# Shaping a nanobody against toxin HicA

The target is toxin HicA from the Patescibacteria group: MGTKHKLFGSLTLFEALMKLGFSTDEHQKGSHVKLYPPKSHKIPKGVMPFQIVQIGKKQFDRHECSRYISELVQKGFDRKKIKEAIEQCK

The starting nanobody, numbered sequentially along its chain: EVQLVESGGGLVQPGRSLTLSCAASGSVSRLDVDGWYRQAPGKQRELVAAILDGDTRYADSVKGRFTISRDNAKNSIYLQMNSLRPEDTALYYCARHEGYRVGGDYWGQGTQVTVSS

A model of the two together, with the target as the first chain:
């Protein structure tokens, strides 16, 4: 009996990132948008200081979901807190 | 600052339909996450439906019966409620979660929906 409960889509991810303190700017267009971490969050040296999110996807595949989580961890966010935020927004 | 005002609630019989409207003031962005929530007496507020740039999500209890939509030109959010049940009785709130501003969560005062024979 496998589980597929770890998959999520754009709306869930977007809300989860907002709960973690991410924000957008006013002038973004298209399907790929930048979300910026809270100003109080320290980004490790050499790591991209924003998260790119594709909007409009009902559900990302397993590799995409894993990549999003990994990218956030690389930015210094705690993996358990990321997963908790995502589950709260399902 | 955004202000949200709900309308369209009322007393209806089971099986009937209602449309809730939420008029928003202030700026609108396609990256705002708008939603409808409801709270019955003695219960926690729960998500009913959410929308982000046309992408929607629904609570399992309303899936297939309720439809959220947004009209950016009118700065309005709608909830079409079909096949209403007594269990849908609640105070319904619209909410806008702005991505541009940290802590930019806005709530209306709510509109009562009562489903009873």
């Amino acid at each position: 009996m496998g589980t597929k409960h770890k998959l999520f889509g754009s709306l869930t991810l977007f809300e989860a990132l907002m709960k973690l303190g991410f924000s957008t700017d006013e002038h973004q267009k298209g399907s790929h948008v930048k979300l910026y971490p809270p100003k109080s969050h320290k980004i490790p040296k050499g790591v991209m200081p924003f998260q790119i999110v594709q909007i409009g996807k009902k559900q990302f595949d397993r590799h995409e979901c894993s990549r999003y989580i990994s990218e956030l961890v690389q930015k210094g966010f705690d993996r358990k807190k990321i997963k908790e935020a995502i589950e709260q927004c399902k | 600052e955004v202000q949200l005002v709900e309308s369209g609630g009322g007393l209806v019989q089971p099986g009937r339909s209602l449309t809730l409207s939420c008029a928003a003031s202030g700026s609108v962005s396609r990256l705002d996450v708008d939603g409808w929530y409801r709270q019955a007496p003695g219960k926690q507020r729960e998500l009913v439906a959410a929308i982000l740039d046309g992408d929607t999500r629904y609570a399992d209890s309303v899936k297939g019966r309720f439809t959220i939509s947004r009209d950016n030109a009118k700065n309005s959010i709608y909830l079409q409620m079909n096949s209403l049940r007594p269990e849908d009785t609640a105070l319904y709130y619209c909410a806008r979660h702005e991505g541009y501003r940290v802590g930019g969560d806005y709530w209306g005062q709510g509109t009562q929906v009562t489903v009873s024979s």

All structures and binding outcomes here are computed, and none has been measured.

## CDR3 and CDR2

Step 1. Is there any binding penalty from the nanobody swap V102P?

Result: None is predicted, and no bonus either. Valine in this CDR3 position only grazes the target's S23, and proline makes no lasting contact, so there seems little to lose. The starting design stays.

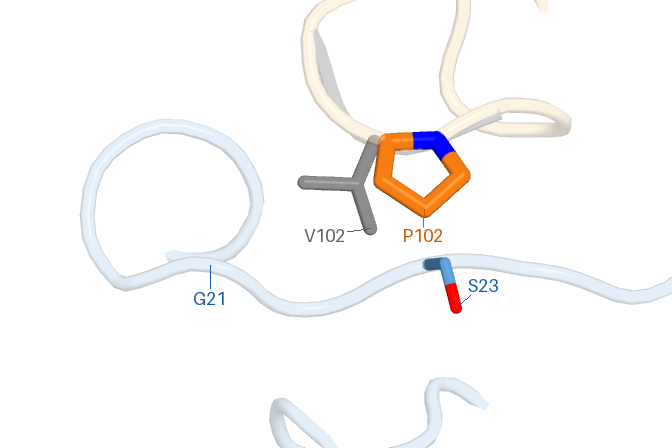
V102P near the target's G21 and S23, with the old side chain gray, the new one orange and target residues blue. Dashes in these pictures mark polar contacts in a single prediction; the text goes by what most predictions agree on, which may be fewer bonds.

Step 2. Is the D55L variant worse at binding than the best design so far?

Result: No, it's predicted to be better, and D55L is carried forward. The CDR2 aspartate forms a salt bridge with the target's K58, whereas leucine rests against target L11, G56, K57 and K58. Elsewhere, binder T56 loses a hydrogen bond to K58, and binder V33 gains contact with target M18. Broader nonpolar contact probably outweighs the lost charge pair, since even lysines offer a greasy stretch of side chain.

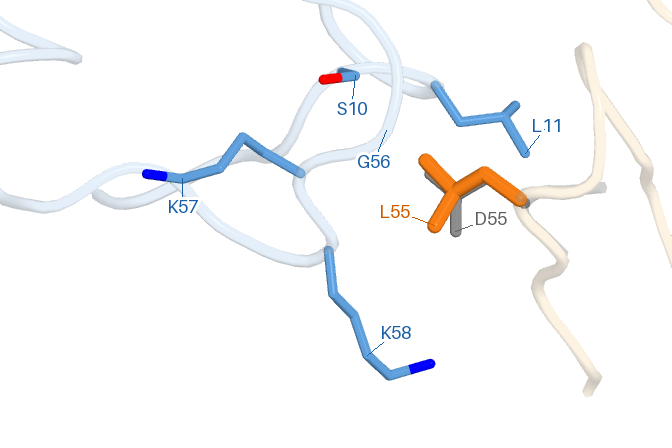
D55L beside the target's L11, G56, K57 and K58.

## CDR1 and CDR2

Step 3. Would ordering R30S give me a better binder than I have now?

Result: No, a far worse one is predicted. In CDR1, R30 hydrogen-bonds to the backbone of the target's Q28 and G30 and lies along K29. Serine is probably too short to do this, though the variant cannot be placed reliably on the target.

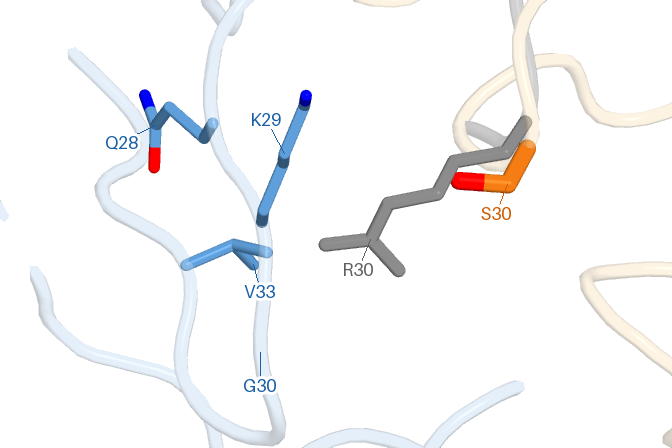
R30S beside the target's Q28, K29 and G30.

Step 4. Following I51Y+L52I, how does the binder compare with the best design so far?

Result: It is predicted to bind far worse. In CDR2, I51 only brushes the target's L11, while L52 sits against both L11 and F14. The variant's binding geometry is uncertain, and neither swap can be blamed alone.

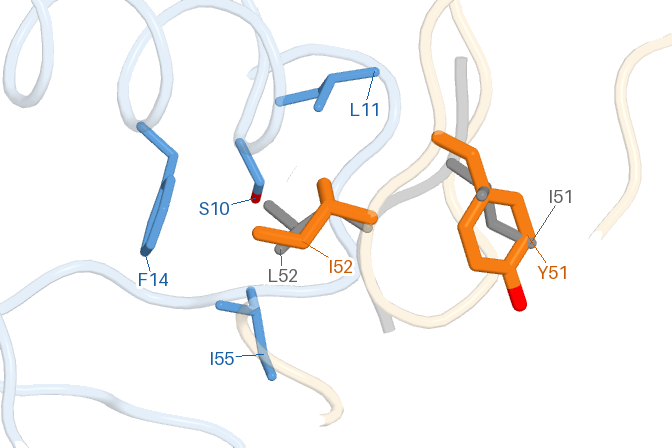
I51Y+L52I near the target's S10, L11, F14 and I55.

Step 5. What does S29G do to binding?

Result: It leaves predicted binding about the same and is not kept. Neither serine nor glycine makes a persistent target contact from this CDR1 position.

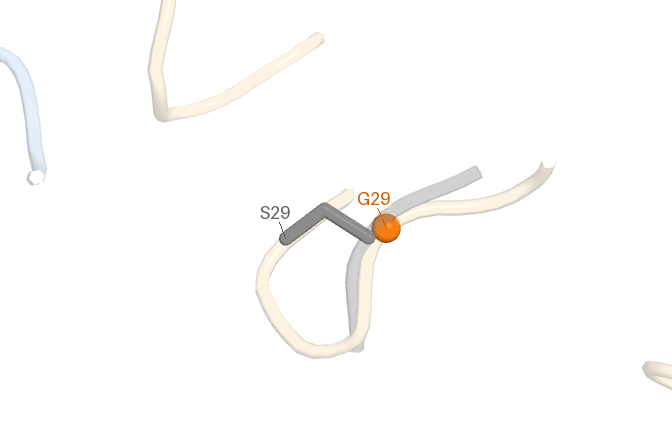
S29G, with no target residue close enough to be drawn.

Step 6. Should I worry that R30S+L55D might wreck binding?

Result: Yes, binding is predicted to worsen sharply. The pair removes the arginine that holds the target's Q28 to G30 loop and undoes the leucine beside target L11. No dependable bound structure emerges, but steps 2 and 3 already argue against each swap separately.

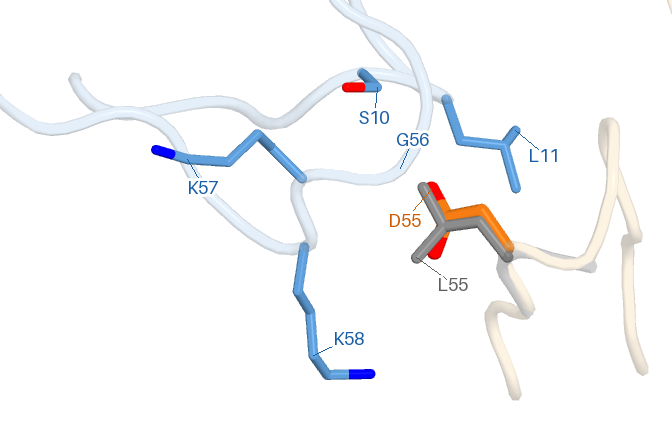
L55D near the target's L11, G56, K57 and K58, with the variant laid onto the earlier design's pose.

## Around the target's L11 and F14

Step 7. Does L52I+E98I carry a binding penalty?

Result: Yes, a large predicted penalty, with the variant's placement unresolved. Binder E98, in CDR3, has only marginal contact with target M18. L52I is shared with step 4, which suggests that isoleucine, branching closer to the backbone, fits poorly against target L11 and F14. Neither step tests it alone, however.

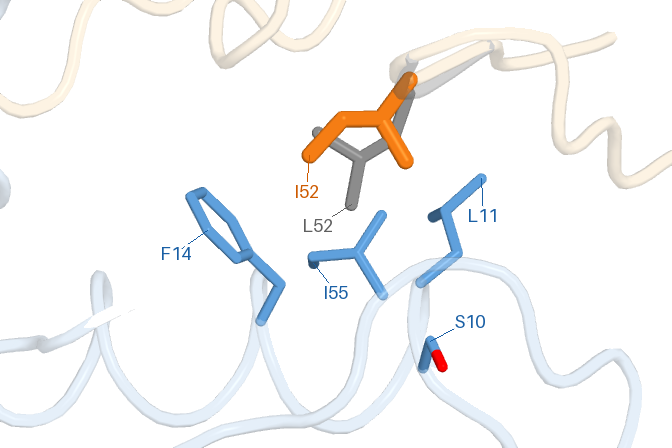
L52I near the target's S10, L11, F14 and I55.

Step 8. Is L31I+Y100F worse at binding than the best design so far?

Result: Yes, it's modelled as worse. Binder position 31 keeps target F14 and V33 but trades T24 for Q28 and I55. Binder position 100 leaves target E26 for F14, L17, M18, F22, S23 and L35, and makes a backbone hydrogen bond with T24.

Other binder residues shift too: V33 moves from target F14 to L11, L52 gains target S10, and R30 loses target Q28 and K29. That disturbance may cost more than the new hydrophobic contacts repay, though the two swaps cannot be separated.

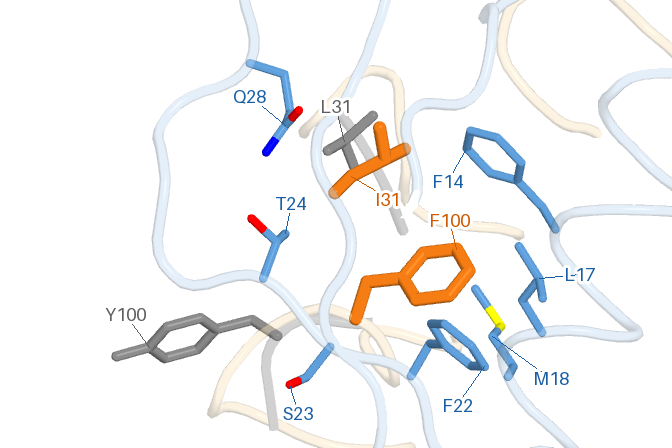
L31I+Y100F among target residues including F14, L17, M18, F22 and T24.

Step 9. Would ordering L52W get me a better binder?

Result: No, expect a far worse one. The tryptophan variant has no trustworthy placement. Its bulky ring probably overfills the space leucine occupies against target L11 and F14, so shape seems to matter here as well as hydrophobicity.

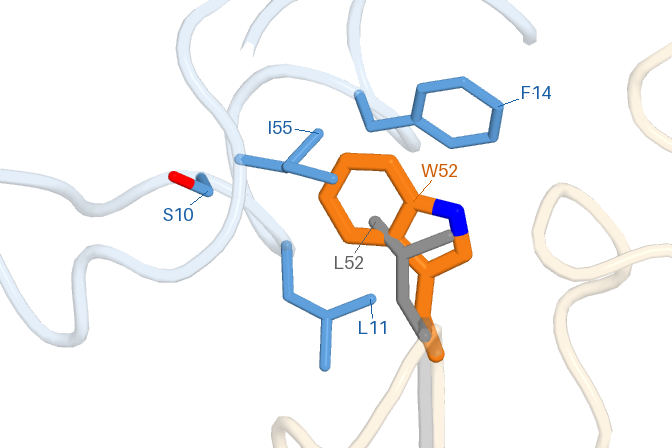
L52W beside the target's S10, L11, F14 and I55.

Step 10. After L52I+G99N, how does binding compare with the best design so far?

Result: It is computed to be far worse. The swaps alter both the leucine against target L11 and F14 and a CDR3 glycine whose backbone bonds to that of target T24. The new contacts are unclear, and with L52I present again, this says little about asparagine itself.

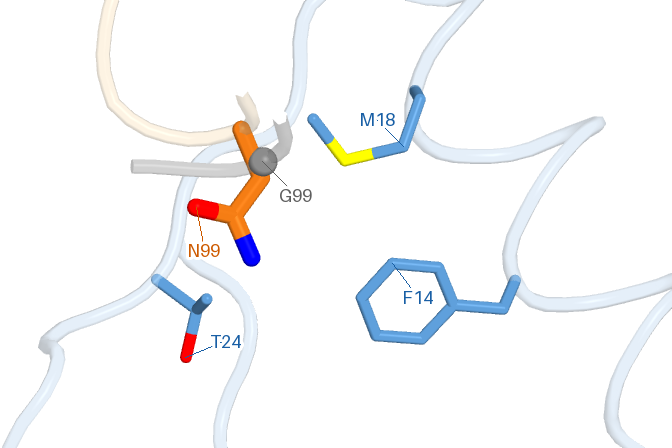
G99N near the target's F14, M18 and T24.

Step 11. How does A50W affect binding?

Result: It severely impairs predicted binding. The small CDR2 alanine sits directly against target L11, likely leaving no room for tryptophan, although there is no reliable complex to confirm a clash.

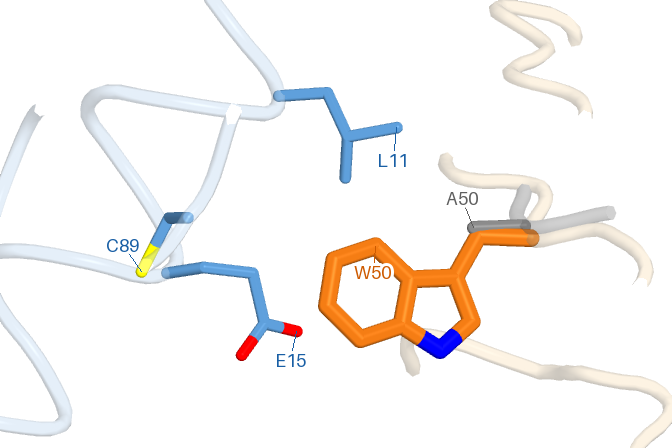
A50W near the target's L11, E15 and C89.

Step 12. I'm worried V33I+R57K might wreck binding. Should I be?

Result: No, binding is predicted to improve, and both swaps are carried forward. Binder I33 meets the same target residues as valine: F14, E15 and M18. Binder K57 keeps arginine's contact with target L11, salt bridge to E15 and hydrogen bond to the C89 backbone, but loses the bond to T12. Isoleucine may fill its space more snugly, but the contacts don't explain the gain, and neither swap earns sole credit.

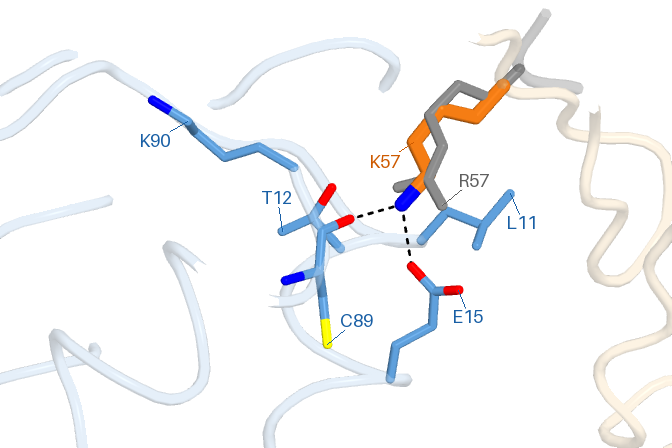
R57K beside the target's L11, T12, E15 and C89.

## Along the target's S23 to G30 loop

Step 13. Any binding penalty from G99S?

Result: None; it's a predicted bonus, and G99S joins the best design so far. Serine keeps glycine's backbone hydrogen bonds with target T24, adds one from its hydroxyl, and touches target F14 and M18. A small polar side chain appears well suited to this boundary between a loop and a hydrophobic helix face.

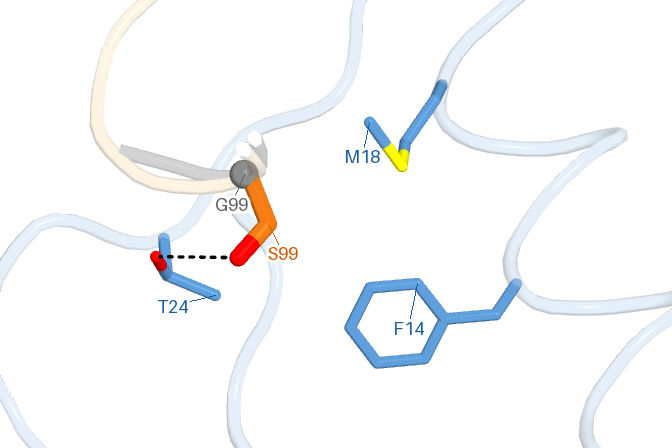
G99S beside the target's F14, M18 and T24.

Step 14. Does R101K bind worse than the best design so far?

Result: No, they're predicted to be comparable, so R101 stays. Both residues bond to target T24 backbone to backbone, which needs no particular side chain.

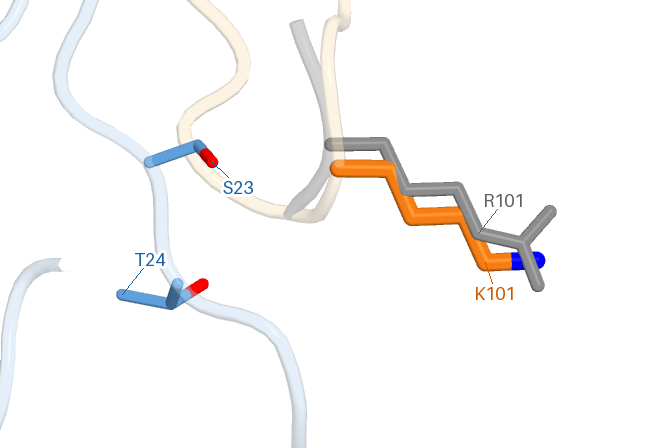
R101K near the target's S23 and T24.

Step 15. Would ordering R30S on this updated design give me a better binder?

Result: No, the prediction is a worse one. Arginine's bonds to the target's Q28 and G30 backbone and its contact with K29 disappear, and serine offers nothing steady in return. The drop is milder than in step 3, perhaps because the swaps kept since then help hold the binder in place.

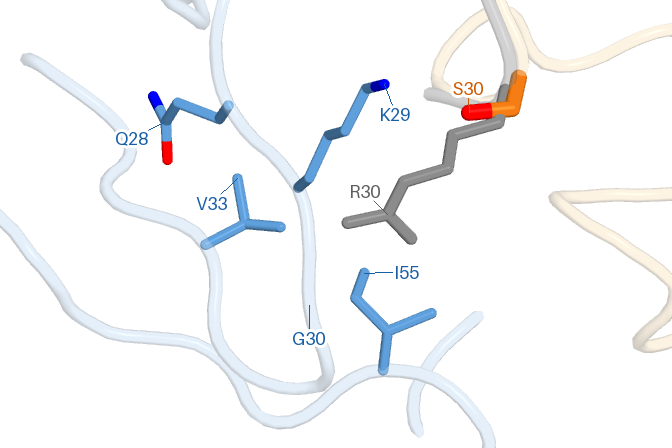
R30S near the target's Q28, K29, G30, V33 and I55.

Step 16. Following R101Y, how does the binder compare with the best design so far?

Result: It is expected to bind comparably, and the swap is not kept. Tyrosine preserves the backbone bond with target T24 and also touches and hydrogen-bonds to target K39. Those additions may be too exposed to water to count for much.

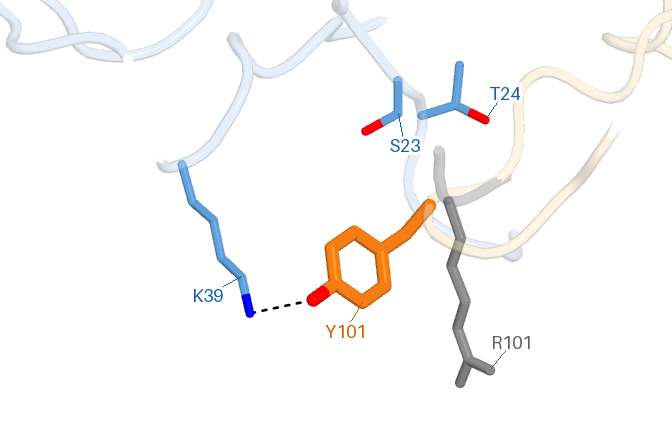
R101Y with the target's S23, T24 and K39.

Step 17. What does Y100K do to binding?

Result: It leaves modelled binding essentially unchanged, so Y100 stays. Lysine keeps contact with target E26 but gives up D25 and a backbone bond to T24, and forms no salt bridge despite its acidic neighbors. Binder R101 also loses its T24 bond, while binder V102 gains target G21. Tyrosine appears replaceable here.

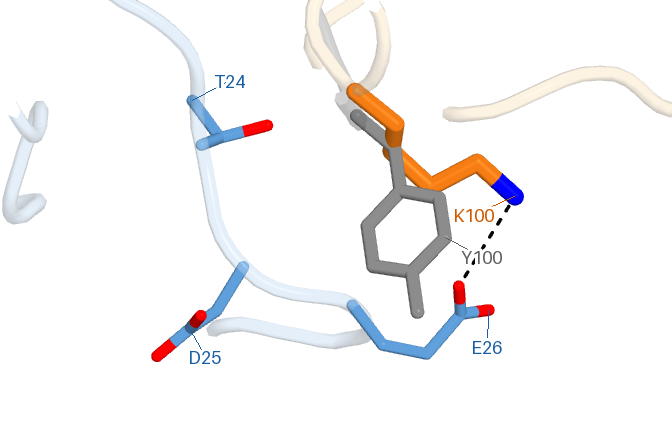
Y100K beside the target's T24, D25 and E26.

## CDR1 against the target's helix

Step 18. Should I be worried about what I33M does to binding?

Result: Yes, binding is predicted to worsen, so I33 stays. Methionine keeps target E15 and M18 but exchanges F14 for L11. Binder S99 also loses target M18, and binder R101 its backbone bond with target T24. The longer, flexible chain probably fits this spot less well than branched valine or isoleucine.

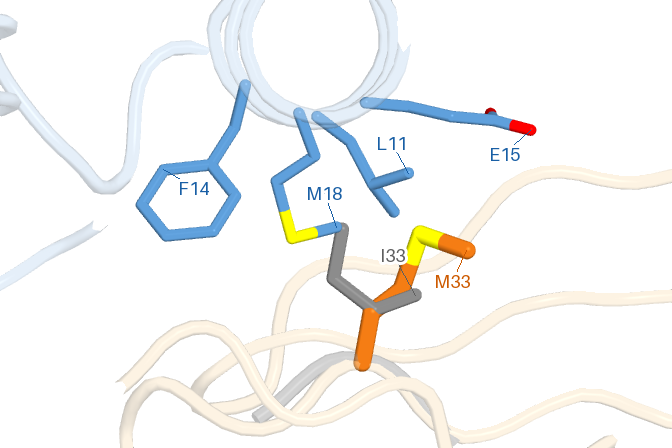
I33M beside the target's L11, F14, E15 and M18.

## What HicA wants from a binder

The best design overall carries V33I+D55L+R57K+G99S. It is predicted to bind far better than the start, with a confidently modelled interface.

Its sequence is: EVQLVESGGGLVQPGRSLTLSCAASGSVSRLDIDGWYRQAPGKQRELVAAILDGLTKYADSVKGRFTISRDNAKNSIYLQMNSLRPEDTALYYCARHESYRVGGDYWGQGTQVTVSS

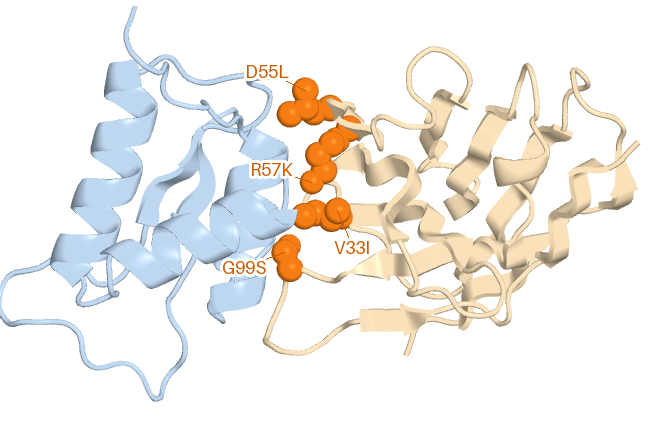
The final complex, with the target pale blue, the binder pale orange and side chains that differ from the start as orange spheres.

The predictions favor closely fitted nonpolar side chains over the target's L11, F14 and M18: on the binder, leucine at 31, 52 and 55, isoleucine at 33 and a small alanine at 50. Around that core, they favor arginine at 30 to reach the target's Q28 and G30 backbone, a positive charge at 57 to pair with target E15, and serine at 99 to bond with target T24. Binder positions 29, 100, 101 and 102 each tolerate the single swaps tried.

They argue against shortening the binder's R30 to serine, placing tryptophan at 50 or 52, restoring aspartate at 55, using methionine at 33, or combining L31I+Y100F. L52I is also suspect, since every pair containing it is predicted to bind far worse.